Antibody Fv variants against a RidA family protein

The surface covered by this antibody Fv lies on a RidA family protein from Actinomycetota and consists of two helical stretches and a neighboring loop. One helix carries arginines alongside nonpolar side chains, the other is rich in acidic residues, and the loop offers both charges.

Target sequence: MTGPAGDPGEVPPPVLRHASGGPWEDRFGYSRVVRSGPLAVTAGCTAVVDGMLRHPGDAAGQARVAFRTALAALAAVGITAERVVGSRMYVVDPADAEAVGDVHAEVFGDVRPAATMVVVAALLDPGMRVEVELTAWA

Starting Fv: VH: QVQLVQSGAEVKKPGSSVKVSCKASGGSFTKSAIHWVRQAPGQGLEWIGRIYPRSGKTNYNQKFKGRATITADKSTSTAYMELSSLRSEDTAVYYCARNDILIEGVLDYWGQGTLVTVSS VL: QIQLTQSPSSLSASVGDRVTITCSASSSVNDIYWYQQKPGKAPKAWIYETSNLESGVPSRFSGSGSGTDYTLTISSLQPEDFATYYCQQDSSYSSTFGGGTKVEIK

Computed backbone of the complex, before any changes:
Amino acid sequence: MTGPAGDPGEVPPPVLRHASGGPWEDRFGYSRVVRSGPLAVTAGCTAVVDGMLRHPGDAAGQARVAFRTALAALAAVGITAERVVGSRMYVVDPADAEAVGDVHAEVFGDVRPAATMVVVAALLDPGMRVEVELTAWA
Amino acid sequence: QVQLVQSGAEVKKPGSSVKVSCKASGGSFTKSAIHWVRQAPGQGLEWIGRIYPRSGKTNYNQKFKGRATITADKSTSTAYMELSSLRSEDTAVYYCARNDILIEGVLDYWGQGTLVTVSS
Amino acid sequence: QIQLTQSPSSLSASVGDRVTITCSASSSVNDIYWYQQKPGKAPKAWIYETSNLESGVPSRFSGSGSGTDYTLTISSLQPEDFATYYCQQDSSYSSTFGGGTKVEIK
Repeated sequence: MTGPAGDPGEVPPPVLRHASGGPWEDRFGYSRVVRSGPLAVTAGCTAVVDGMLRHPGDAAGQARVAFRTALAALAAVGITAERVVGSRMYVVDPADAEAVGDVHAEVFGDVRPAATMVVVAALLDPGMRVEVELTAWA
Repeated sequence: QVQLVQSGAEVKKPGSSVKVSCKASGGSFTKSAIHWVRQAPGQGLEWIGRIYPRSGKTNYNQKFKGRATITADKSTSTAYMELSSLRSEDTAVYYCARNDILIEGVLDYWGQGTLVTVSS
Repeated sequence: QIQLTQSPSSLSASVGDRVTITCSASSSVNDIYWYQQKPGKAPKAWIYETSNLESGVPSRFSGSGSGTDYTLTISSLQPEDFATYYCQQDSSYSSTFGGGTKVEIK
């Protein structure tokens, strides 16, 4: 069963990995998204784009950027938003929970993934108010 | 394919109200923010406010001091802007425009505009 | 809250000229969006997220800037480029337009 393309029914599908060019990905050895068969999982995404934090002081704006980054990563491995089955939101200020939740409803209101939001002690940059991760099943 | 079609021109007296409609087609209304922008004759663009139709959440330009009310009807994919206590300086073309909530800030589709004339 | 000041308010230039329009914010913004409006028509999205051209926008247009100072540049002005150009900032709480720059062809 080692022919040129392999038999899809008898070999595991390849694991697809996509990098988004962040400096930590090479240093700490992680990918923005990993897909194995129907399962895809994103790394944590924040509002940092090209090394700059977008929307300082604005948790809702940061959440929109973070979800866009996560969804773009899923698209890079062939997965669309309606296939998202899980979402996790890490916030640093409980006062931001409703604003971030409103954004989640704007993005996923028709998809309705299993969602978790928790308050954490800190995110890696002091200006980050939210980090998100997505799980999808194609 | 996204289209925003607005209600027709209106002539109003000072002190009255106007309600302009904006019907969206060809895209997901609930994945959009709908903005209202006006332009007085010979003047620039002025942002009035926006609504996120899924949640009903709104934001307003402070200048309109509670005179503007923006609503949305998800079942008809229609947004509305009502402006009360009209004055002659409210004479303008009123546009609706939308942004995709995953593409921040850009108003990528605009309605044809609705002329509201307030004559004394 | 954030005020956007466009400069100049109007200009006349010849076909082939390089044209630069500025947009200055009263405090730091993340991005500036640009719109083109021709007489009697609704505005059209032109440049998004400071430097990205909308589909169909000619490559002679470019956008740049950061913090409070942003520009739209037309490298070689064409007759179809006469219009008024508006900058915009947008946040989760409010949005603001600049006053516009009218570009006229001599």

Computation is the only source of the structures and binding effects described here; none is measured. Binder residues are marked HC (heavy chain) or LC (light chain), and unmarked residues belong to the target. Numbering is sequential along each chain and follows no antibody scheme. Each mutant is compared with the parent sequence, meaning the best design up to that point.

HC S55M/I101E ranks worse than the starting Fv. In the parent sequence, HC S55 in CDR-H2 has no lasting contact, while HC I101 in CDR-H3 rests against E106 and V107. The mutant cannot be placed reliably, so its contacts are unknown. A glutamate beside E106 may trade nonpolar contact for charge repulsion, but the methionine could also contribute. Neither replacement is kept.

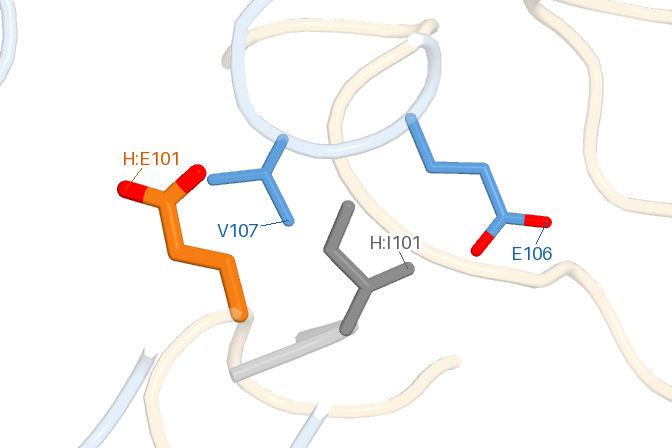
HC I101E laid onto the parent's pose near E106 and V107, with the old side chain gray, the new one orange and target residues blue. Only one of the repeated predictions is pictured each time, with dashes for its possible hydrogen bonds; the text goes by what most predictions agree on, which may be fewer bonds.

With HC R54Q/E104V, predicted affinity rises sharply. HC Q54 lies against E106 and G109 as the arginine does, but gives up the salt bridge to D110. In CDR-H3, HC E104 only grazes H55, G61 and R64, whereas valine settles against H55 and R64, and nearby HC L102 gains contact with R68. Closer packing may outweigh the lost charge pair, though this mutant does not separate the two replacements. It becomes the parent sequence.

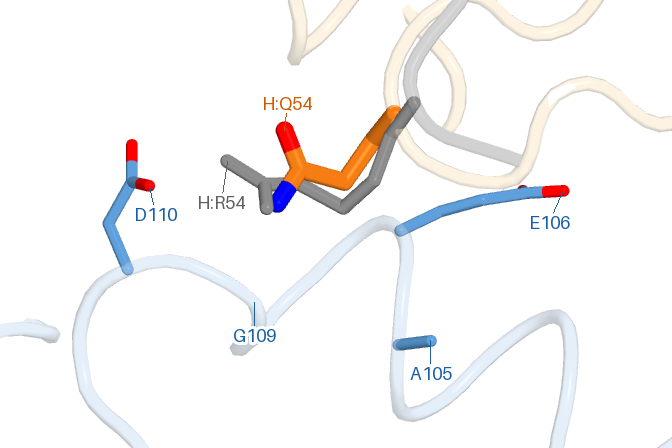
HC R54Q with target A105, E106, G109 and D110.

LC S92G leaves computed binding about the same. This CDR-L3 serine hydrogen bonds to D58 and the backbone of G61, while glycine merely brushes D58. HC I103 gains contact with R68, and HC V104 loses contact with R64. The serine's bonds may add little net benefit, perhaps because water can substitute for them. The parent sequence stands.

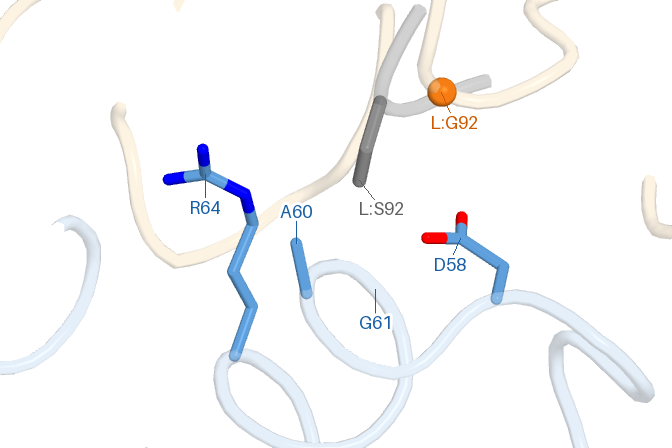
LC S92G with target D58, A60, G61 and R64.

LC E49H ranks far lower. The CDR-L2 glutamate forms salt bridges with target R54 and R68; histidine retains only a faint contact with target R54, and the LC S92 backbone loses its bond to D58. A mostly neutral ring probably cannot replace a negative charge between these arginines. The glutamate stays.

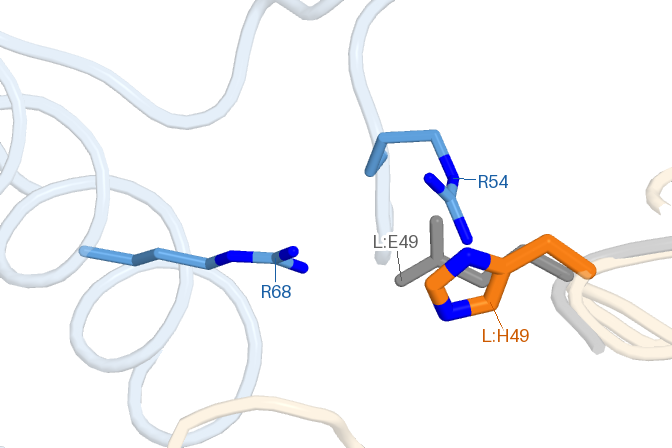
LC E49H with target R54 and R68.

Combining HC Q54R with LC Y93D is computed to be unfavorable. The arginine regains the D110 salt bridge and bonds to the backbones of A105 and G109, while LC D93 lacks the tyrosine's marginal contacts with D58 and A99. Hydrogen bonds from HC Y52 to R64 and from LC S92 to G61 also disappear. These losses may outweigh the arginine's gains, but either replacement could be responsible, and both are dropped.

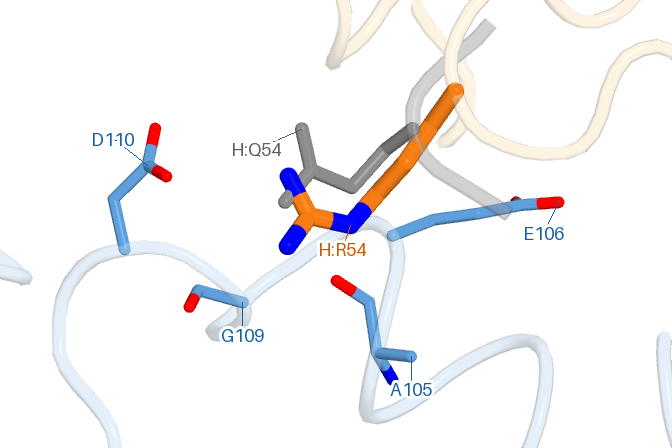
HC Q54R with target A105, E106, G109 and D110.

HC S55A ranks about level with the parent sequence. The serine only skims E106, whereas the alanine bonds to it through its backbone. HC Q54 gains a hydrogen bond to D110 as the LC S92 backbone loses one to D58. The hydroxyl seems dispensable in this setting, and alanine is not adopted.

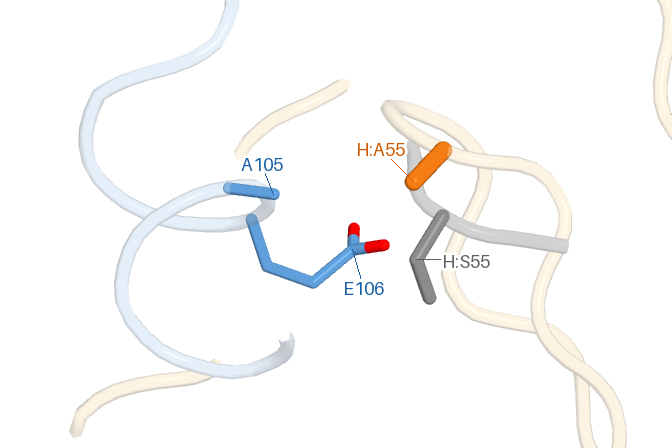
HC S55A with target A105 and E106.

Predicted affinity falls steeply for HC Y52K/Q54T. HC Y52 lies against R64 and E106 and hydrogen bonds to R64, and HC Q54 covers E106 and G109. The mutant's placement is too uncertain to assign contacts. Lysine would remove the aromatic surface and put a positive charge near R64, a plausible cause, although the shorter threonine may matter too. Neither is carried forward.

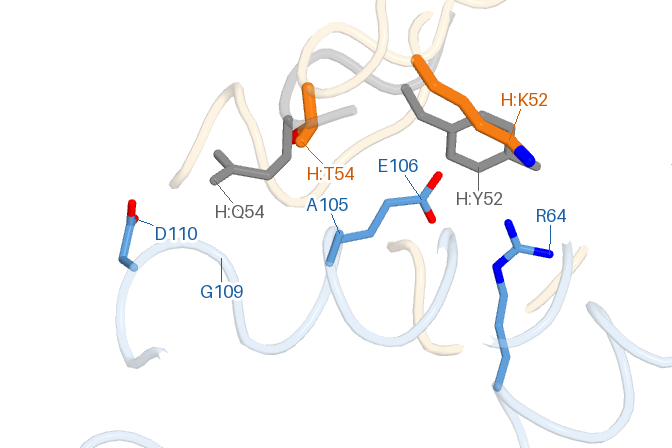
HC Y52K/Q54T with target R64, A105, E106, G109 and D110.

LC Y93K makes no appreciable difference to the ranking. The tyrosine's fleeting contacts with D58 and A99 give way to a lysine without a regular partner, and LC S92 loses its bond to the G61 backbone. The position appears peripheral, and the tyrosine remains.

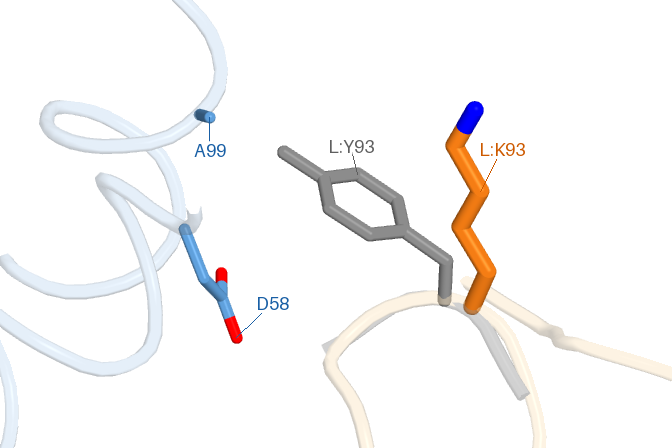
LC Y93K with target D58 and A99.

Computed binding goes up for HC I101V/I103E together with LC S91N. HC V101 keeps a backbone hydrogen bond to R64 and contact with E106 but no longer reaches V107, while HC L102 now meets both V107 and F67. HC E103 turns a glancing contact with R68 into a salt bridge. LC N91 loses the serine's slight contact with D58. Elsewhere, HC T30 gains a hydrogen bond to D110 and LC N30 loses one to H55. The smaller valine may let the leucine seat more fully, and glutamate complements R68, but no replacement can be credited alone. All three enter the parent sequence.

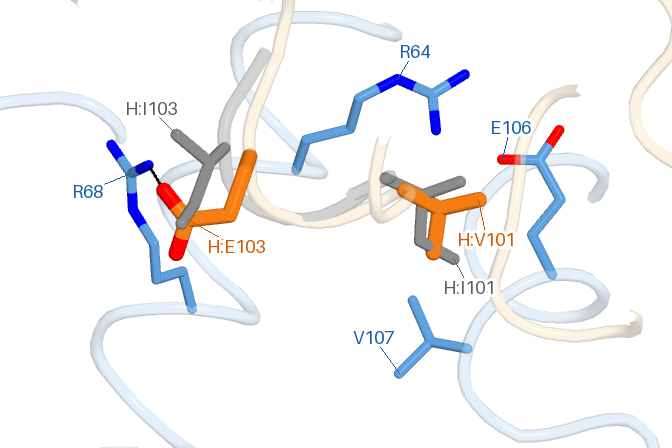
HC I101V/I103E with target R64, R68, E106 and V107.

For HC Q54R/S55T, predicted affinity is essentially unchanged. The arginine adds a D110 salt bridge and bonds to the backbones of E106 and V107. The threonine exchanges the serine's hydrogen bond to E106 for close contact with A105 and E106. LC E49 gains a salt bridge to target R54, but HC T30 loses its bond to D110, and LC N30 its bonds to target R54 and the H55 backbone. Gains and losses may cancel, and the pair is set aside.

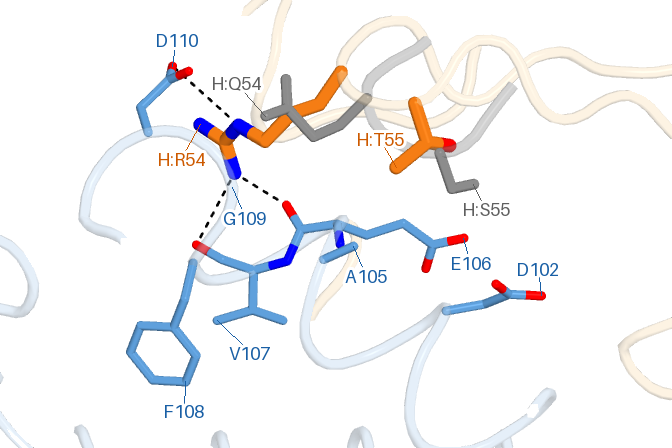
HC Q54R/S55T with target D102 and the stretch from A105 to D110.

HC S55T alone ranks higher and becomes the parent sequence. Threonine again trades the E106 hydrogen bond for packing against A105 and E106, and target R54 again pairs with LC E49 in place of LC N30. The added methyl group probably improves the fit against the helix. Since the previous mutant differs only by HC R54, arginine there appears to erase this benefit despite its extra bonds.

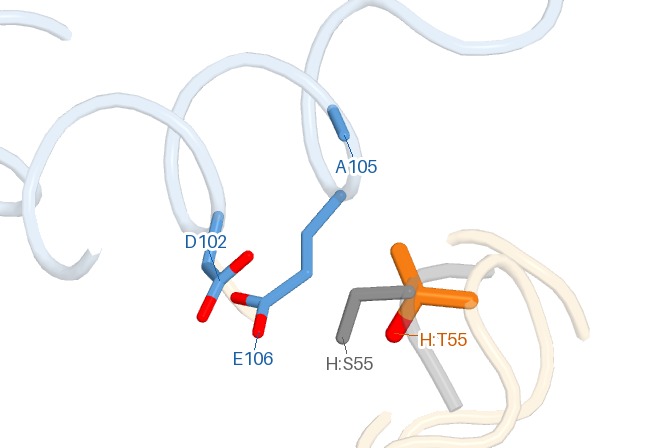
HC S55T with target D102, A105 and E106.

LC N30Y/E49R/S92Y ranks far worse and is discarded. In the parent sequence, LC N30 bonds to H55, LC E49 bridges target R54 and R68, and LC S92 bonds to D58. No dependable arrangement emerges for the mutant. Placing arginine between arginines is a likely cause, consistent with the LC E49H result, though the bulky tyrosines may also crowd the target loop.

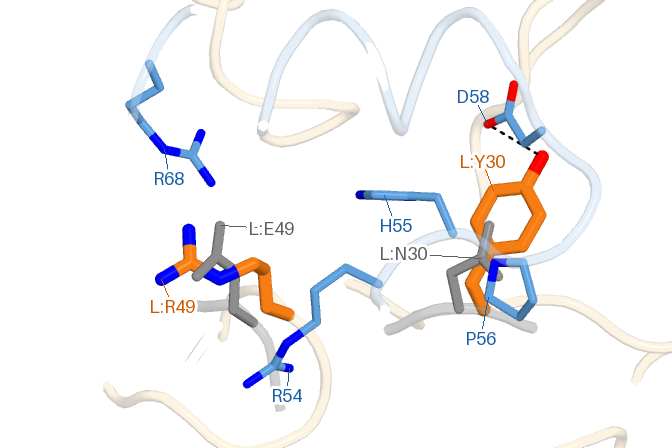
LC N30Y/E49R with target R54, H55, P56, D58 and R68.

HC V101W is computed to be strongly unfavorable. Tryptophan reaches V107 but lacks the valine's E106 contact and backbone bond to R64, and HC L102 comes away from F67 and L71. New bonds from LC S92 to D58 and G61 do not compensate. The large ring probably displaces CDR-H3 from the nonpolar patch. Valine is retained.

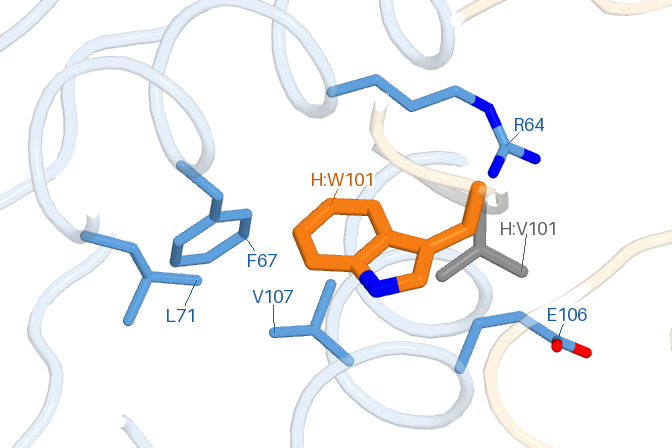
HC V101W with target R64, F67, L71, E106 and V107.

With HC Y52T/T55S, computed binding goes down markedly. HC T52 still touches E106 but loses the tyrosine's packing and hydrogen bond with R64, and HC S55 loses the threonine's hold on A105 and E106. HC R50 also ends up near the like-charged R64. Reversing the favorable HC S55T presumably explains part of the drop, and losing the ring may deepen it. The parent sequence is kept.

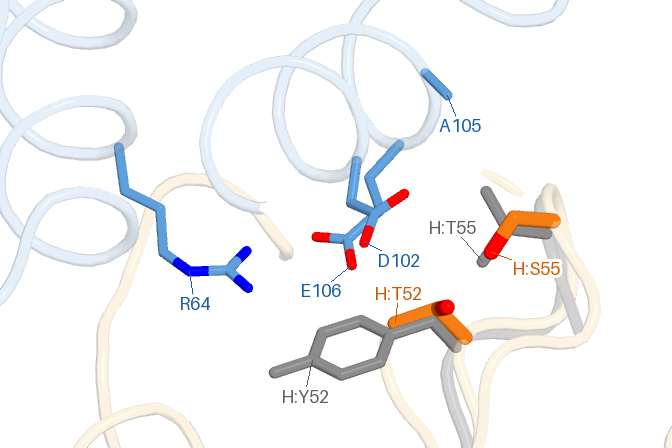
HC Y52T/T55S with target R64, D102, A105 and E106.

HC E103Q ranks much the same as the parent sequence. Glutamine still lies against R68, with a hydrogen bond replacing the salt bridge, which suggests that a neutral polar partner suffices here. The replacement is not taken up.

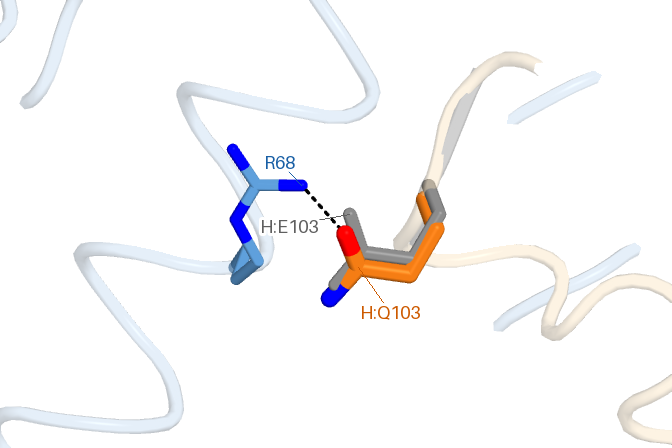
HC E103Q with target R68.

The best design overall carries HC R54Q/S55T/I101V/I103E/E104V and LC S91N. It ranks far better than the start, and its interface is predicted with confidence.

Final Fv: VH: QVQLVQSGAEVKKPGSSVKVSCKASGGSFTKSAIHWVRQAPGQGLEWIGRIYPQTGKTNYNQKFKGRATITADKSTSTAYMELSSLRSEDTAVYYCARNDVLEVGVLDYWGQGTLVTVSS VL: QIQLTQSPSSLSASVGDRVTITCSASSSVNDIYWYQQKPGKAPKAWIYETSNLESGVPSRFSGSGSGTDYTLTISSLQPEDFATYYCQQDNSYSSTFGGGTKVEIK

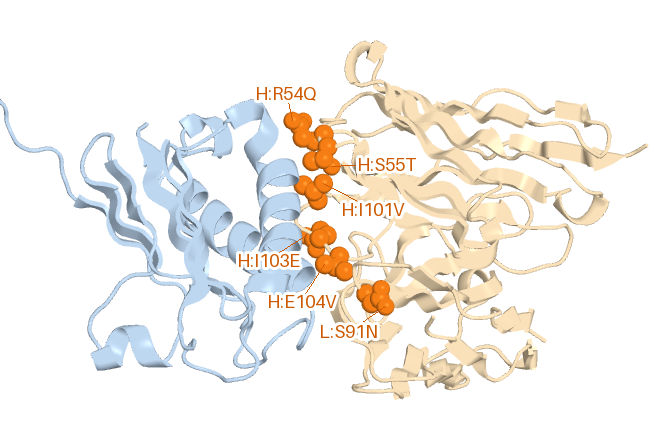
The final complex, with the target pale blue, the binder pale orange and side chains that differ from the start as orange spheres.

The predictions favor a binder that engages the target's arginines and fits closely against its helices. The clearest preferences are an acidic LC E49 between target R54 and R68, and a compact aliphatic residue at HC 101 that leaves HC L102 free to cover F67, L71 and V107. An aromatic HC Y52 across R64 and E106 also appears important, although it is only replaced alongside other residues. Along the acidic helix, threonine is favored at HC 55 and glutamine over arginine at HC 54, while HC K57 pairs with D102. HC 103 can meet R68 with glutamate or glutamine. At the loop, the best design sets a nonpolar HC V104 against H55 and an acidic LC D31 against target R54, whereas LC 92 and LC 93 tolerate some change. The computed results argue against removing or reversing the charge at LC 49, adding bulk at HC 101 and, less certainly, placing an acid at HC 101 or giving up the ring at HC 52.